Editing an antibody against 4-carboxymuconolactone decarboxylase

The target, 4-carboxymuconolactone decarboxylase from Pseudomonadota: MKSGNELTEYGRTIMEKLEPGLADAVSARLGELDADLPRLITDYAFGAVVGRPGIDLKTREMLTVASLITLGHAQPQLELHMRCAMNVGVTKEELLEIVIQMAIYAGVPACMNAITAYRAALAQSQARQ

The starting antibody Fv: VH: QVQLQQSGPGLVKPSQTLSLTCTVAGGSSKGGIDQYSWIRQPAGKGLEWIGRILDASRTYYNPSLKSRVTISVDTSKNQFSLRLSSVTAEDTAVYYCARKQIIRTEKIYIKEVWGKGTTVTVSS VL: AIRMTQSPSSLSASVGDRVTITCQASQDIGDGLNWYQQKPGKAPKLLIYVANKLETGVPSRFSGSGFGTDFTFTISSLQPEDIATYYCQQSQSYPFTFGQGTKLEIK

Predicted complex (target, then binder):
């Protein structure tokens, strides 16, 4: 990346709104492997997609949580996005309703894994207070 | 056009709390992200970033000041504020507020505006 | 904290001259660099963000370039109203930090 990019700044700002220090952590962790790799997360995932104004961040995070529950093999990302959801106004009660609903659409085993992530995310959110 | 109006006392005694307020005039944006910052500048010296509050909720402070600084927002009054406790003569400076807004429509628009500054002297 | 070093600390140039100011970061900041203009007695004004993007209303004679640790700010043809102190600022990592400033005067 050789020039300025408004999308990068916007993506980093979205990430900070979702979780404090997320943008820096992604840059540090992925940047040591390849200088361009953080931009797939910052620019593409957050700047270009999550940051689109058509749906607010609360709604986007609820959809992301449901999608990750269904995917079933991205447990660390599920925990992260449950915290992100709460950071942008999703209540712990609303998160649990999403988890229960996914028993129908992703199956009970996926719901049970989601309950594990839900408990971890609540504990992680409380520890940061 | 957005304008920032600063208010607060220009003279503060050592060990007291400095309290400054910045009022946002002519600006409102749904869907935009607001970042409110405080910056200071001692006479004849450079700029020092004090801290920022992102979207009325998340705060970031300069570690050199972290234990003494609080930044807050009152959205009903379109105001954001700085509190700096236990001041000393080293806190004498011009204090600026700044607002950065990032709006995404079909394009990303970034605008930043600064207040005119408040000269604060810490003296007995 | 990331240290920002500007060069030169001051300079004097004639109207119409090309002026160049450099800024070096103590570690890689990508494109997370801003340039500010501060006229005497006034607040800083953002001119350039993300290394090379002009803020709305900023004249096209101002430009910026760079990535990583080395950045350049240029005035292509100096005007009398450009007398000011210029600051770079990194906005990649908290705490955000400013360079020490470059005072620009007209000969």
């Amino acid at each position: 990346m050789k020039s300025g990019n408004e999308l990068t700044e916007y993506g980093r700002t979205i990430m900070e709104k979702l979780e404090p220090g997320l943008a820096d952590a992604v840059s540090a962790r992925l940047g040591e492997l390849d200088a361009d790799l953080p931009r797939l997360i910052t620019d593409y995932a957050f700047g270009a997609v999550v940051g689109r104004p058509g749906i607010d961040l609360k709604t986007r995070e609820m959809l992301t949580v449901a999608s990750l529950i269904t995917l079933g093999h991205a447990q660390p990302q599920l925990e992260l996005h449950m915290r992100c959801a709460m950071n942008v106004g999703v209540t712990k009660e609303e998160l649990l309703e999403i988890v229960i609903q996914m028993a129908i659409y992703a199956g009970v085993p996926a719901c049970m894994n989601a309950i594990t992530a839900y408990r971890a995310a609540l504990a992680q959110s409380q520890a940061r207070q | 056009q957005v304008q920032l109006q600063q208010s607060g006392p220009g003279l503060v005694k050592p060990s007291q709390t400095l309290s400054l307020t910045c009022t946002v005039a002519g600006g409102s944006s749904k869907g935009g992200i607001d970042q409110y910052s405080w910056i200071r500048q001692p006479a004849g010296k450079g700029l020092e970033w004090i801290g920022r509050i992102l979207d009325a909720s998340r705060t970031y402070y300069n570690p050199s000041l972290k234990s003494r600084v609080t930044i807050s927002v009152d959205t009903s009054k379109n105001q954001f504020s700085l509190r700096l406790s236990s001041v000393t003569a080293e806190d004498t400076a011009v204090y600026y507020c700044a607002r950065k807004q990032i709006i995404r429509t079909e394009k990303i628009y970034i605008k930043e505006v600064w207040g005119k500054g408040t000269t604060v002297t810490v003296s007995s | 904290a990331i240290r920002m070093t500007q060069s030169p600390s001051s300079l004097s140039a004639s109207v119409g001259d090309r002026v160049t100011i450099t800024c070096q970061a103590s570690q890689d900041i990508g494109d997370g660099l801003n340039w500010y203009q501060q006229k005497p007695g006034k607040a800083p004004k953002l001119l350039i963000y993300v290394a090379n993007k002009l803020e709305t209303g900023v004249p096209s004679r101002f430009s910026g370039s760079g990535f990583g640790t080395d950045f350049t700010f240029t005035i292509s043809s100096l005007q009398p109203e450009d007398i000011a102190t210029y600051y770079c600022q990194q906005s990649q990592s908290y705490p955000f930090t400013f360079g020490q400033g470059t005072k620009l005067e007209i000969k």

The site is mostly helical, covering the target's Gly4 to Ser27, with Arg39, the stretch from Gly47 to Pro53, and Asn87. Antibody residues carry HC (heavy chain) or LC (light chain), and all others are the target's. Numbering is sequential along each chain. Every structure and outcome here comes from computer prediction and may differ from real binding.

Each variant is compared with the parent, the best design so far. The first parent is the starting antibody, which cannot be placed reliably on the target.

Problem: What does HC R58F with LC Q92Y do?

Solution: It brings a large predicted gain and becomes the parent. The antibody now has a definite position. In CDR-H2, HC Phe58 rests against Pro20 and Asn87. In CDR-L3, LC Tyr92 lies along Arg12 and hydrogen bonds to it and Ser27. Both rings plausibly supply useful contact surface, though their contributions cannot be separated.

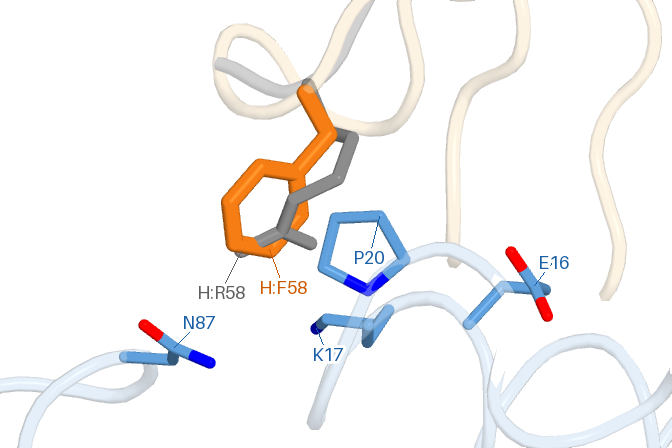
HC R58F near Pro20 and Asn87, with the old side chain gray, the new one orange and target residues blue. Here and below, any dashes link polar atoms that lie close in one sampled model; some don't hold up in repeat predictions, and the text doesn't count them.

Problem: How does HC F58E+I108M fare?

Solution: The modelled interface deteriorates. HC Glu58 keeps Pro20 but loses Asn87, while HC Met108 in CDR-H3 keeps Glu6 and Tyr10 but loses Leu7. HC Tyr60 also slips from Pro20. A charge beside proline and a more flexible side chain beside leucine may both fit less snugly.

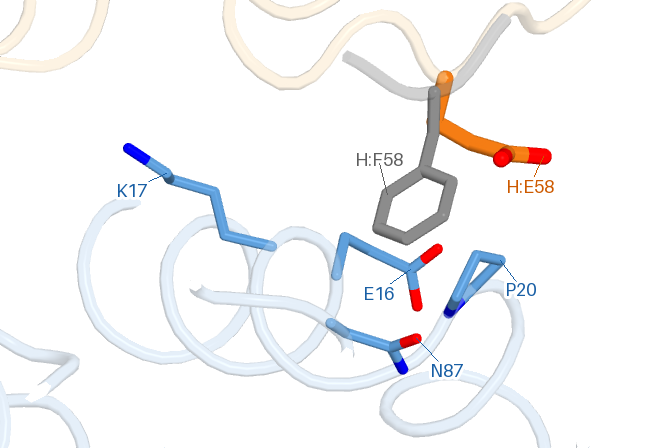
HC F58E with Glu16, Lys17, Pro20 and Asn87.

Problem: What about HC Q35A with LC D31S+E55Q?

Solution: The set is predicted to be tolerated, and the parent stays. HC Gln35 only grazes Thr13, and LC position 55 has no lasting contact in either form. LC Ser31 in CDR-L1 trades the aspartate's salt bridge with Arg39 for contact with Asn5, so that bridge seems dispensable here.

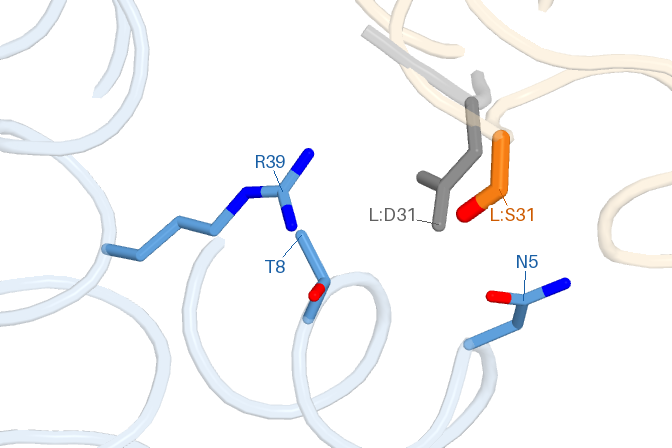
LC D31S with Asn5, Thr8 and Arg39.

Problem: What follows from HC L54F+Y60N?

Solution: The pair is predicted to be severely damaging, leaving no reliable placement. In the parent's CDR-H2, HC Leu54 sits against Glu16 and Lys17, while HC Tyr60 touches Pro20 and hydrogen bonds to Glu16's side chain and backbone. Phenylalanine may crowd the first spot, and asparagine may be too short for the second.

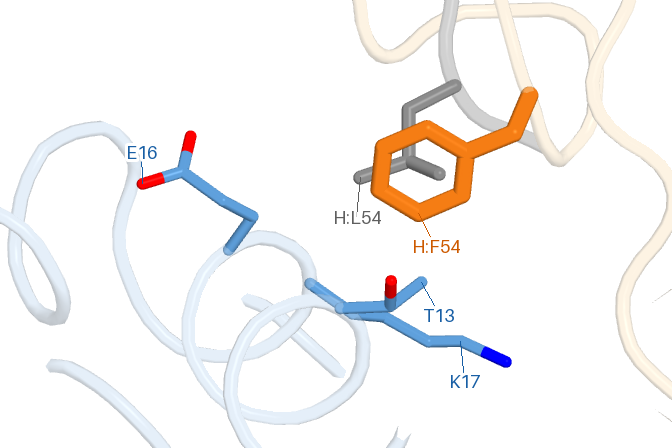
HC L54F with Thr13, Glu16 and Lys17.

Problem: How does CDR-H3 respond to HC K100R+R104Y?

Solution: The modelled interface improves, and both edits are carried forward. HC Arg100 preserves the salt bridge to Glu9. HC Arg104 touches Tyr10 and bonds to Gly47's backbone, but puts a positive charge near Arg52. HC Tyr104 instead spreads over Tyr10, Gly51, Arg52 and Pro53. Less repulsion and broader contact are a likely explanation, although neither edit is tested alone.

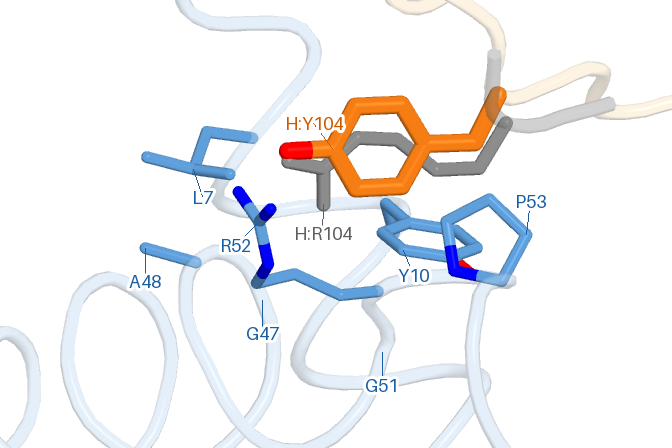
HC R104Y with Tyr10, Gly47, Gly51, Arg52 and Pro53.

Problem: What happens with HC L54M and LC Y94K?

Solution: The predicted effect is strongly negative, and the binding position becomes uncertain. HC Leu54 and LC Tyr94 both lean on Glu16 in the parent. Lysine might seem a natural partner for glutamate, but two flexible side chains may not reproduce the shape of a branched one and a ring.

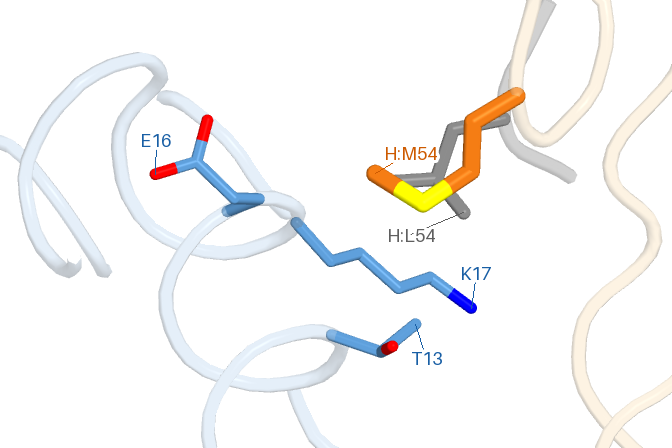
HC L54M with Thr13, Glu16 and Lys17.

Problem: What comes of HC I33S with LC K53N?

Solution: This variant is predicted to bind worse. HC Ile33 in CDR-H1 nestles among Tyr10, Thr13, Ile14 and Lys17, whereas serine just brushes Tyr10 and Thr13. In CDR-L2, LC Asn53 exchanges a salt bridge with Glu6 for a hydrogen bond to Asn5. Lost hydrophobic contact and lost charge pairing could each contribute.

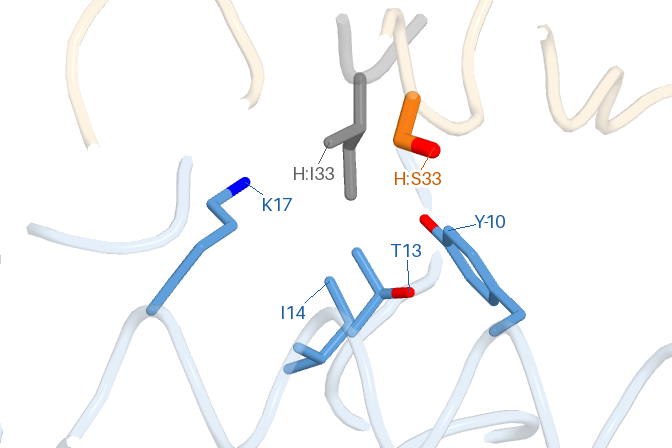
HC I33S with Tyr10, Thr13, Ile14 and Lys17.

Problem: Where does HC D55E+Y104G lead?

Solution: It leads to a large predicted loss, with no dependable arrangement of the complex. Glycine removes the ring spanning Tyr10 and Gly51 to Pro53. Glutamate retains the charge that HC Asp55 pairs with Lys17, but its extra length could disturb the fit.

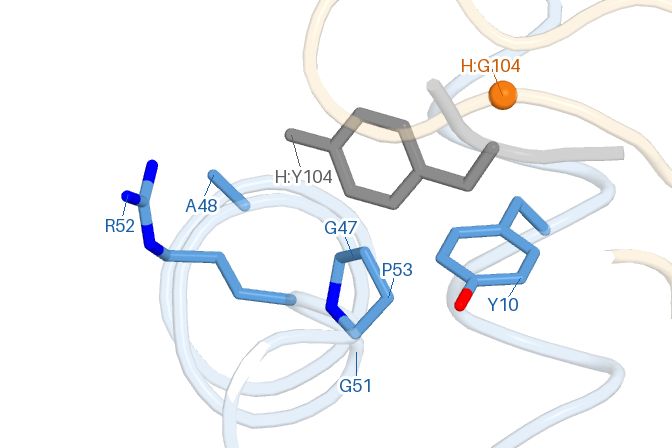
HC Y104G, laid onto the parent's pose, with Tyr10, Gly51, Arg52 and Pro53.

Problem: What is the effect of HC I102A with LC N52F?

Solution: The variant is predicted to bind far worse and has no well-defined position. HC Ile102 in CDR-H3 covers Tyr10 and Thr13, where alanine would probably leave a gap. LC Asn52 only skims Ser3 and Gly4, and a bulky ring may not fit there.

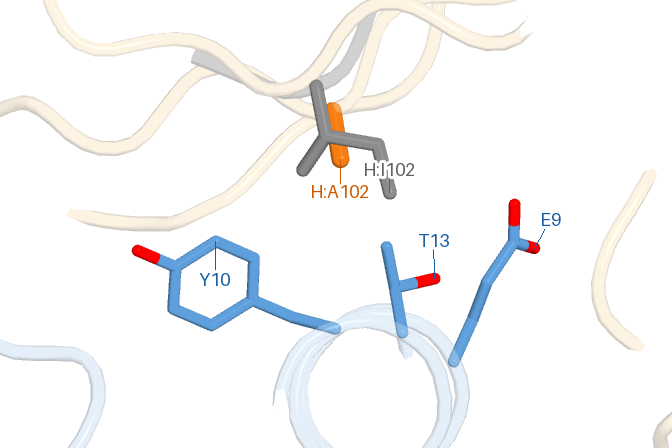
HC I102A with Glu9, Tyr10 and Thr13.

Problem: How about HC F58S with LC D31S+N52D?

Solution: The modelled interface deteriorates sharply. HC Ser58 hydrogen bonds to Glu16's backbone but gives up the ring's contacts with Lys17, Pro20 and Asn87. LC Ser31 and LC Asp52 bond to Asn5, while LC Tyr92 loses a hydrogen bond to Arg12. The new polar contacts apparently cannot make up for what is lost.

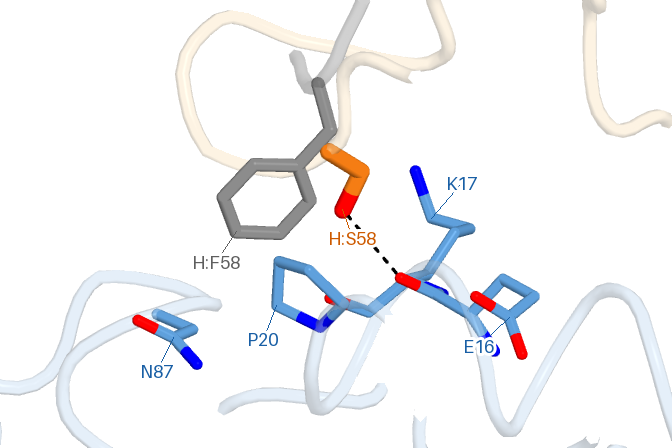
HC F58S with Glu16, Lys17, Pro20 and Asn87.

Problem: What does HC F58P with LC Y92F change?

Solution: The predicted effect is negative. HC Pro58 touches Lys17 but no longer Pro20 or Asn87. LC Phe92 keeps its ring against Arg12 and its backbone hydrogen bond, but without a hydroxyl it loses the side-chain bonds to Arg12 and Ser27. Either loss could matter.

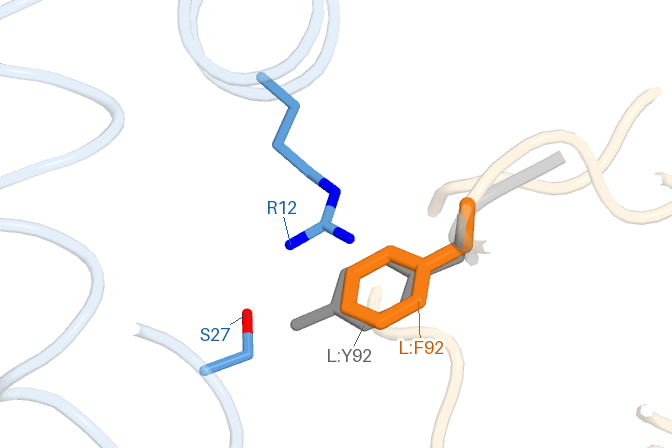
LC Y92F with Arg12 and Ser27.

Problem: How does HC L54R+Y104I with LC Y94L perform?

Solution: It is predicted to be highly damaging, and its placement is unresolved. HC Arg54 would bring positive charge near Lys17, HC Ile104 lacks the broad ring beside Tyr10 and Pro53, and LC Leu94 removes the ring beside Glu16. Any of these might be responsible.

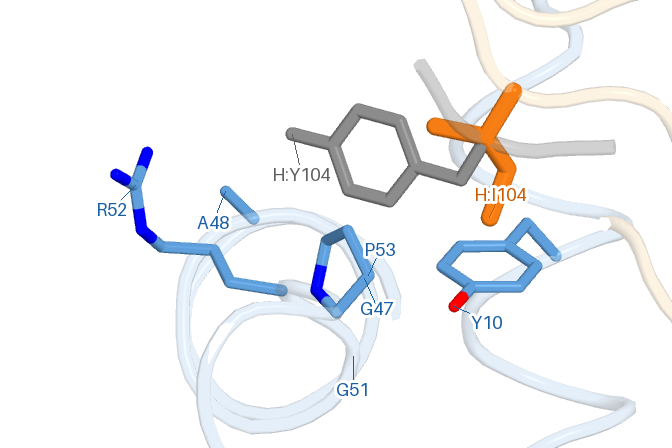
HC Y104I, laid onto the parent's pose, with Tyr10, Gly51, Arg52 and Pro53.

Problem: What results from HC I102L with LC G30D+K53R?

Solution: The combination is predicted to be advantageous and becomes the parent. HC Leu102 keeps Tyr10 and Thr13 and also reaches Glu9. LC Asp30 forms a salt bridge with Arg39 where glycine had no steady contact, and LC Arg53 maintains the bridge to Glu6. HC Tyr104 also gains a hydrogen bond to Ala48's backbone. Added charge pairing and closer fit may share the credit.

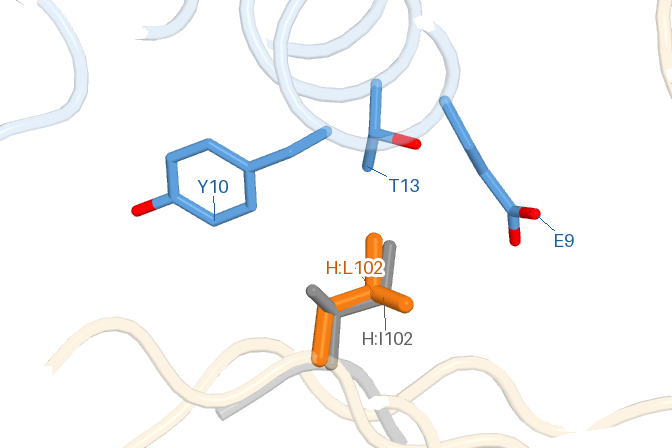
HC I102L with Glu9, Tyr10 and Thr13.

Problem: What does LC D31S+G32L do to CDR-L1?

Solution: The predicted effect is neutral, so the parent remains. LC Asp31 hardly meets the target in this parent, while serine hydrogen bonds to Asn5 and Arg39. LC Leu32 adds contact with Thr8 and Glu9. These gains may be offset as LC Tyr49 leaves Glu6 and LC Tyr92 loses a hydrogen bond to Arg12.

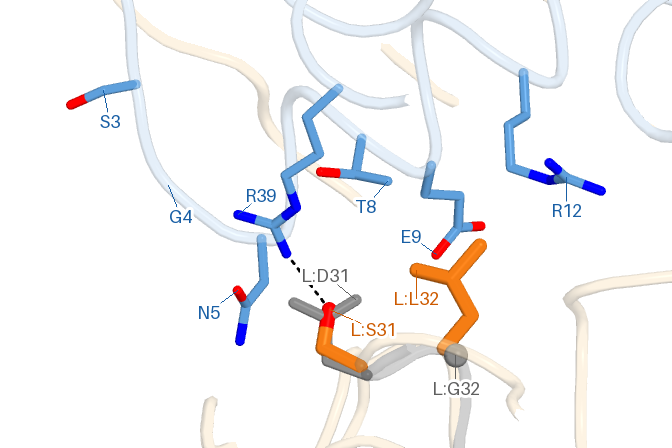
LC D31S+G32L with Asn5, Thr8, Glu9, Arg12 and Arg39.

Problem: What if LC D30G+R53K+Y92Q restores the starting light chain?

Solution: A large predicted loss follows. LC Gly30 abandons Arg39, and LC Lys53 touches Glu6 without a salt bridge, although it forms one in earlier parents. LC Gln92 keeps the backbone bond and contact with Arg12 but lacks the hydroxyl's bonds to Arg12 and Ser27. The light chain edits thus matter as a group.

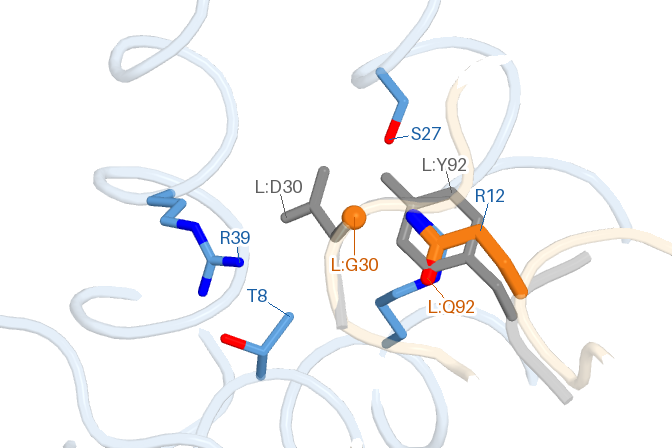
LC D30G+Y92Q with Thr8, Arg12, Ser27 and Arg39.

Problem: How does HC Y60M with LC D31S turn out?

Solution: It is predicted to bind worse. HC Met60 only grazes Glu16, losing the tyrosine's hydrogen bonds there and its contact with Pro20. LC Ser31 rests on Asn5. Since LC D31S also appears in variants with little predicted change, the missing tyrosine is the likelier cause.

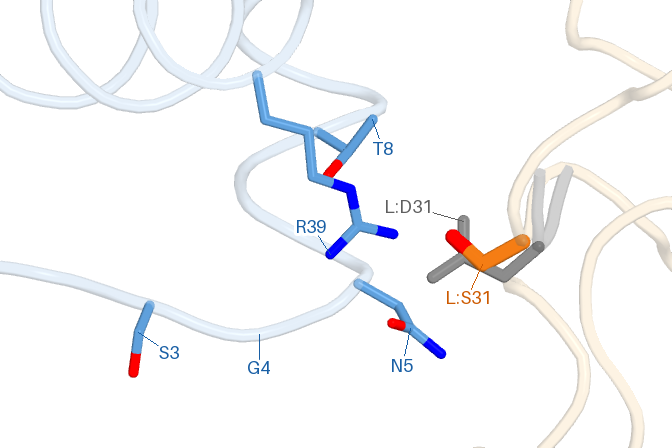
LC D31S with Asn5, Thr8 and Arg39.

The best design carries HC R58F+K100R+I102L+R104Y and LC G30D+K53R+Q92Y. It has a confidently modelled interface and is predicted to bind far better than the start.

Its sequences are: VH: QVQLQQSGPGLVKPSQTLSLTCTVAGGSSKGGIDQYSWIRQPAGKGLEWIGRILDASFTYYNPSLKSRVTISVDTSKNQFSLRLSSVTAEDTAVYYCARRQLIYTEKIYIKEVWGKGTTVTVSS VL: AIRMTQSPSSLSASVGDRVTITCQASQDIDDGLNWYQQKPGKAPKLLIYVANRLETGVPSRFSGSGFGTDFTFTISSLQPEDIATYYCQQSYSYPFTFGQGTKLEIK

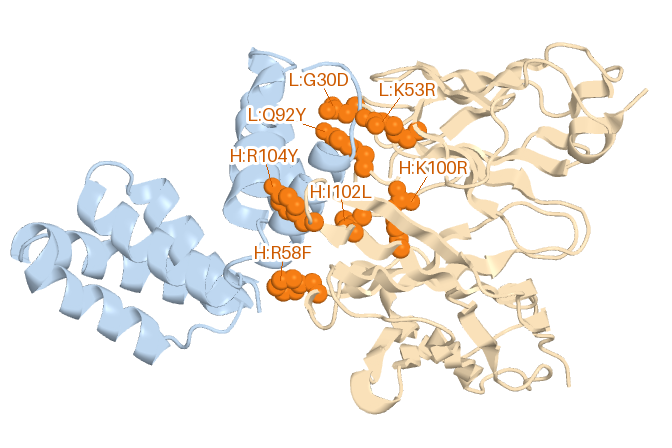
The final complex, with the target pale blue, the antibody pale orange and side chains that differ from the start as orange spheres.

For this target, the predictions favor branched hydrophobic side chains along the helix from Glu6 to Lys17, at HC 33, 54, 102 and 108. They favor rings around it: HC Phe58 against Pro20 and Asn87, HC Tyr104 across Tyr10 and Gly51 to Pro53, and tyrosines with their hydroxyls at HC 60 for Glu16 and LC 92 for Arg12 and Ser27. Favored charges complement the target's, with HC Arg100 at Glu9, LC Arg53 at Glu6, HC Asp55 at Lys17 and LC Asp30 at Arg39.

Because the edits come in groups, each individual preference is an inference. With that caveat, the predictions argue against shrinking the hydrophobic contacts, trading rings for small polar groups, replacing HC Leu54 or LC Tyr94, and placing positive charge beside Arg52. HC 35 and LC 31, 32 and 55 appear more forgiving.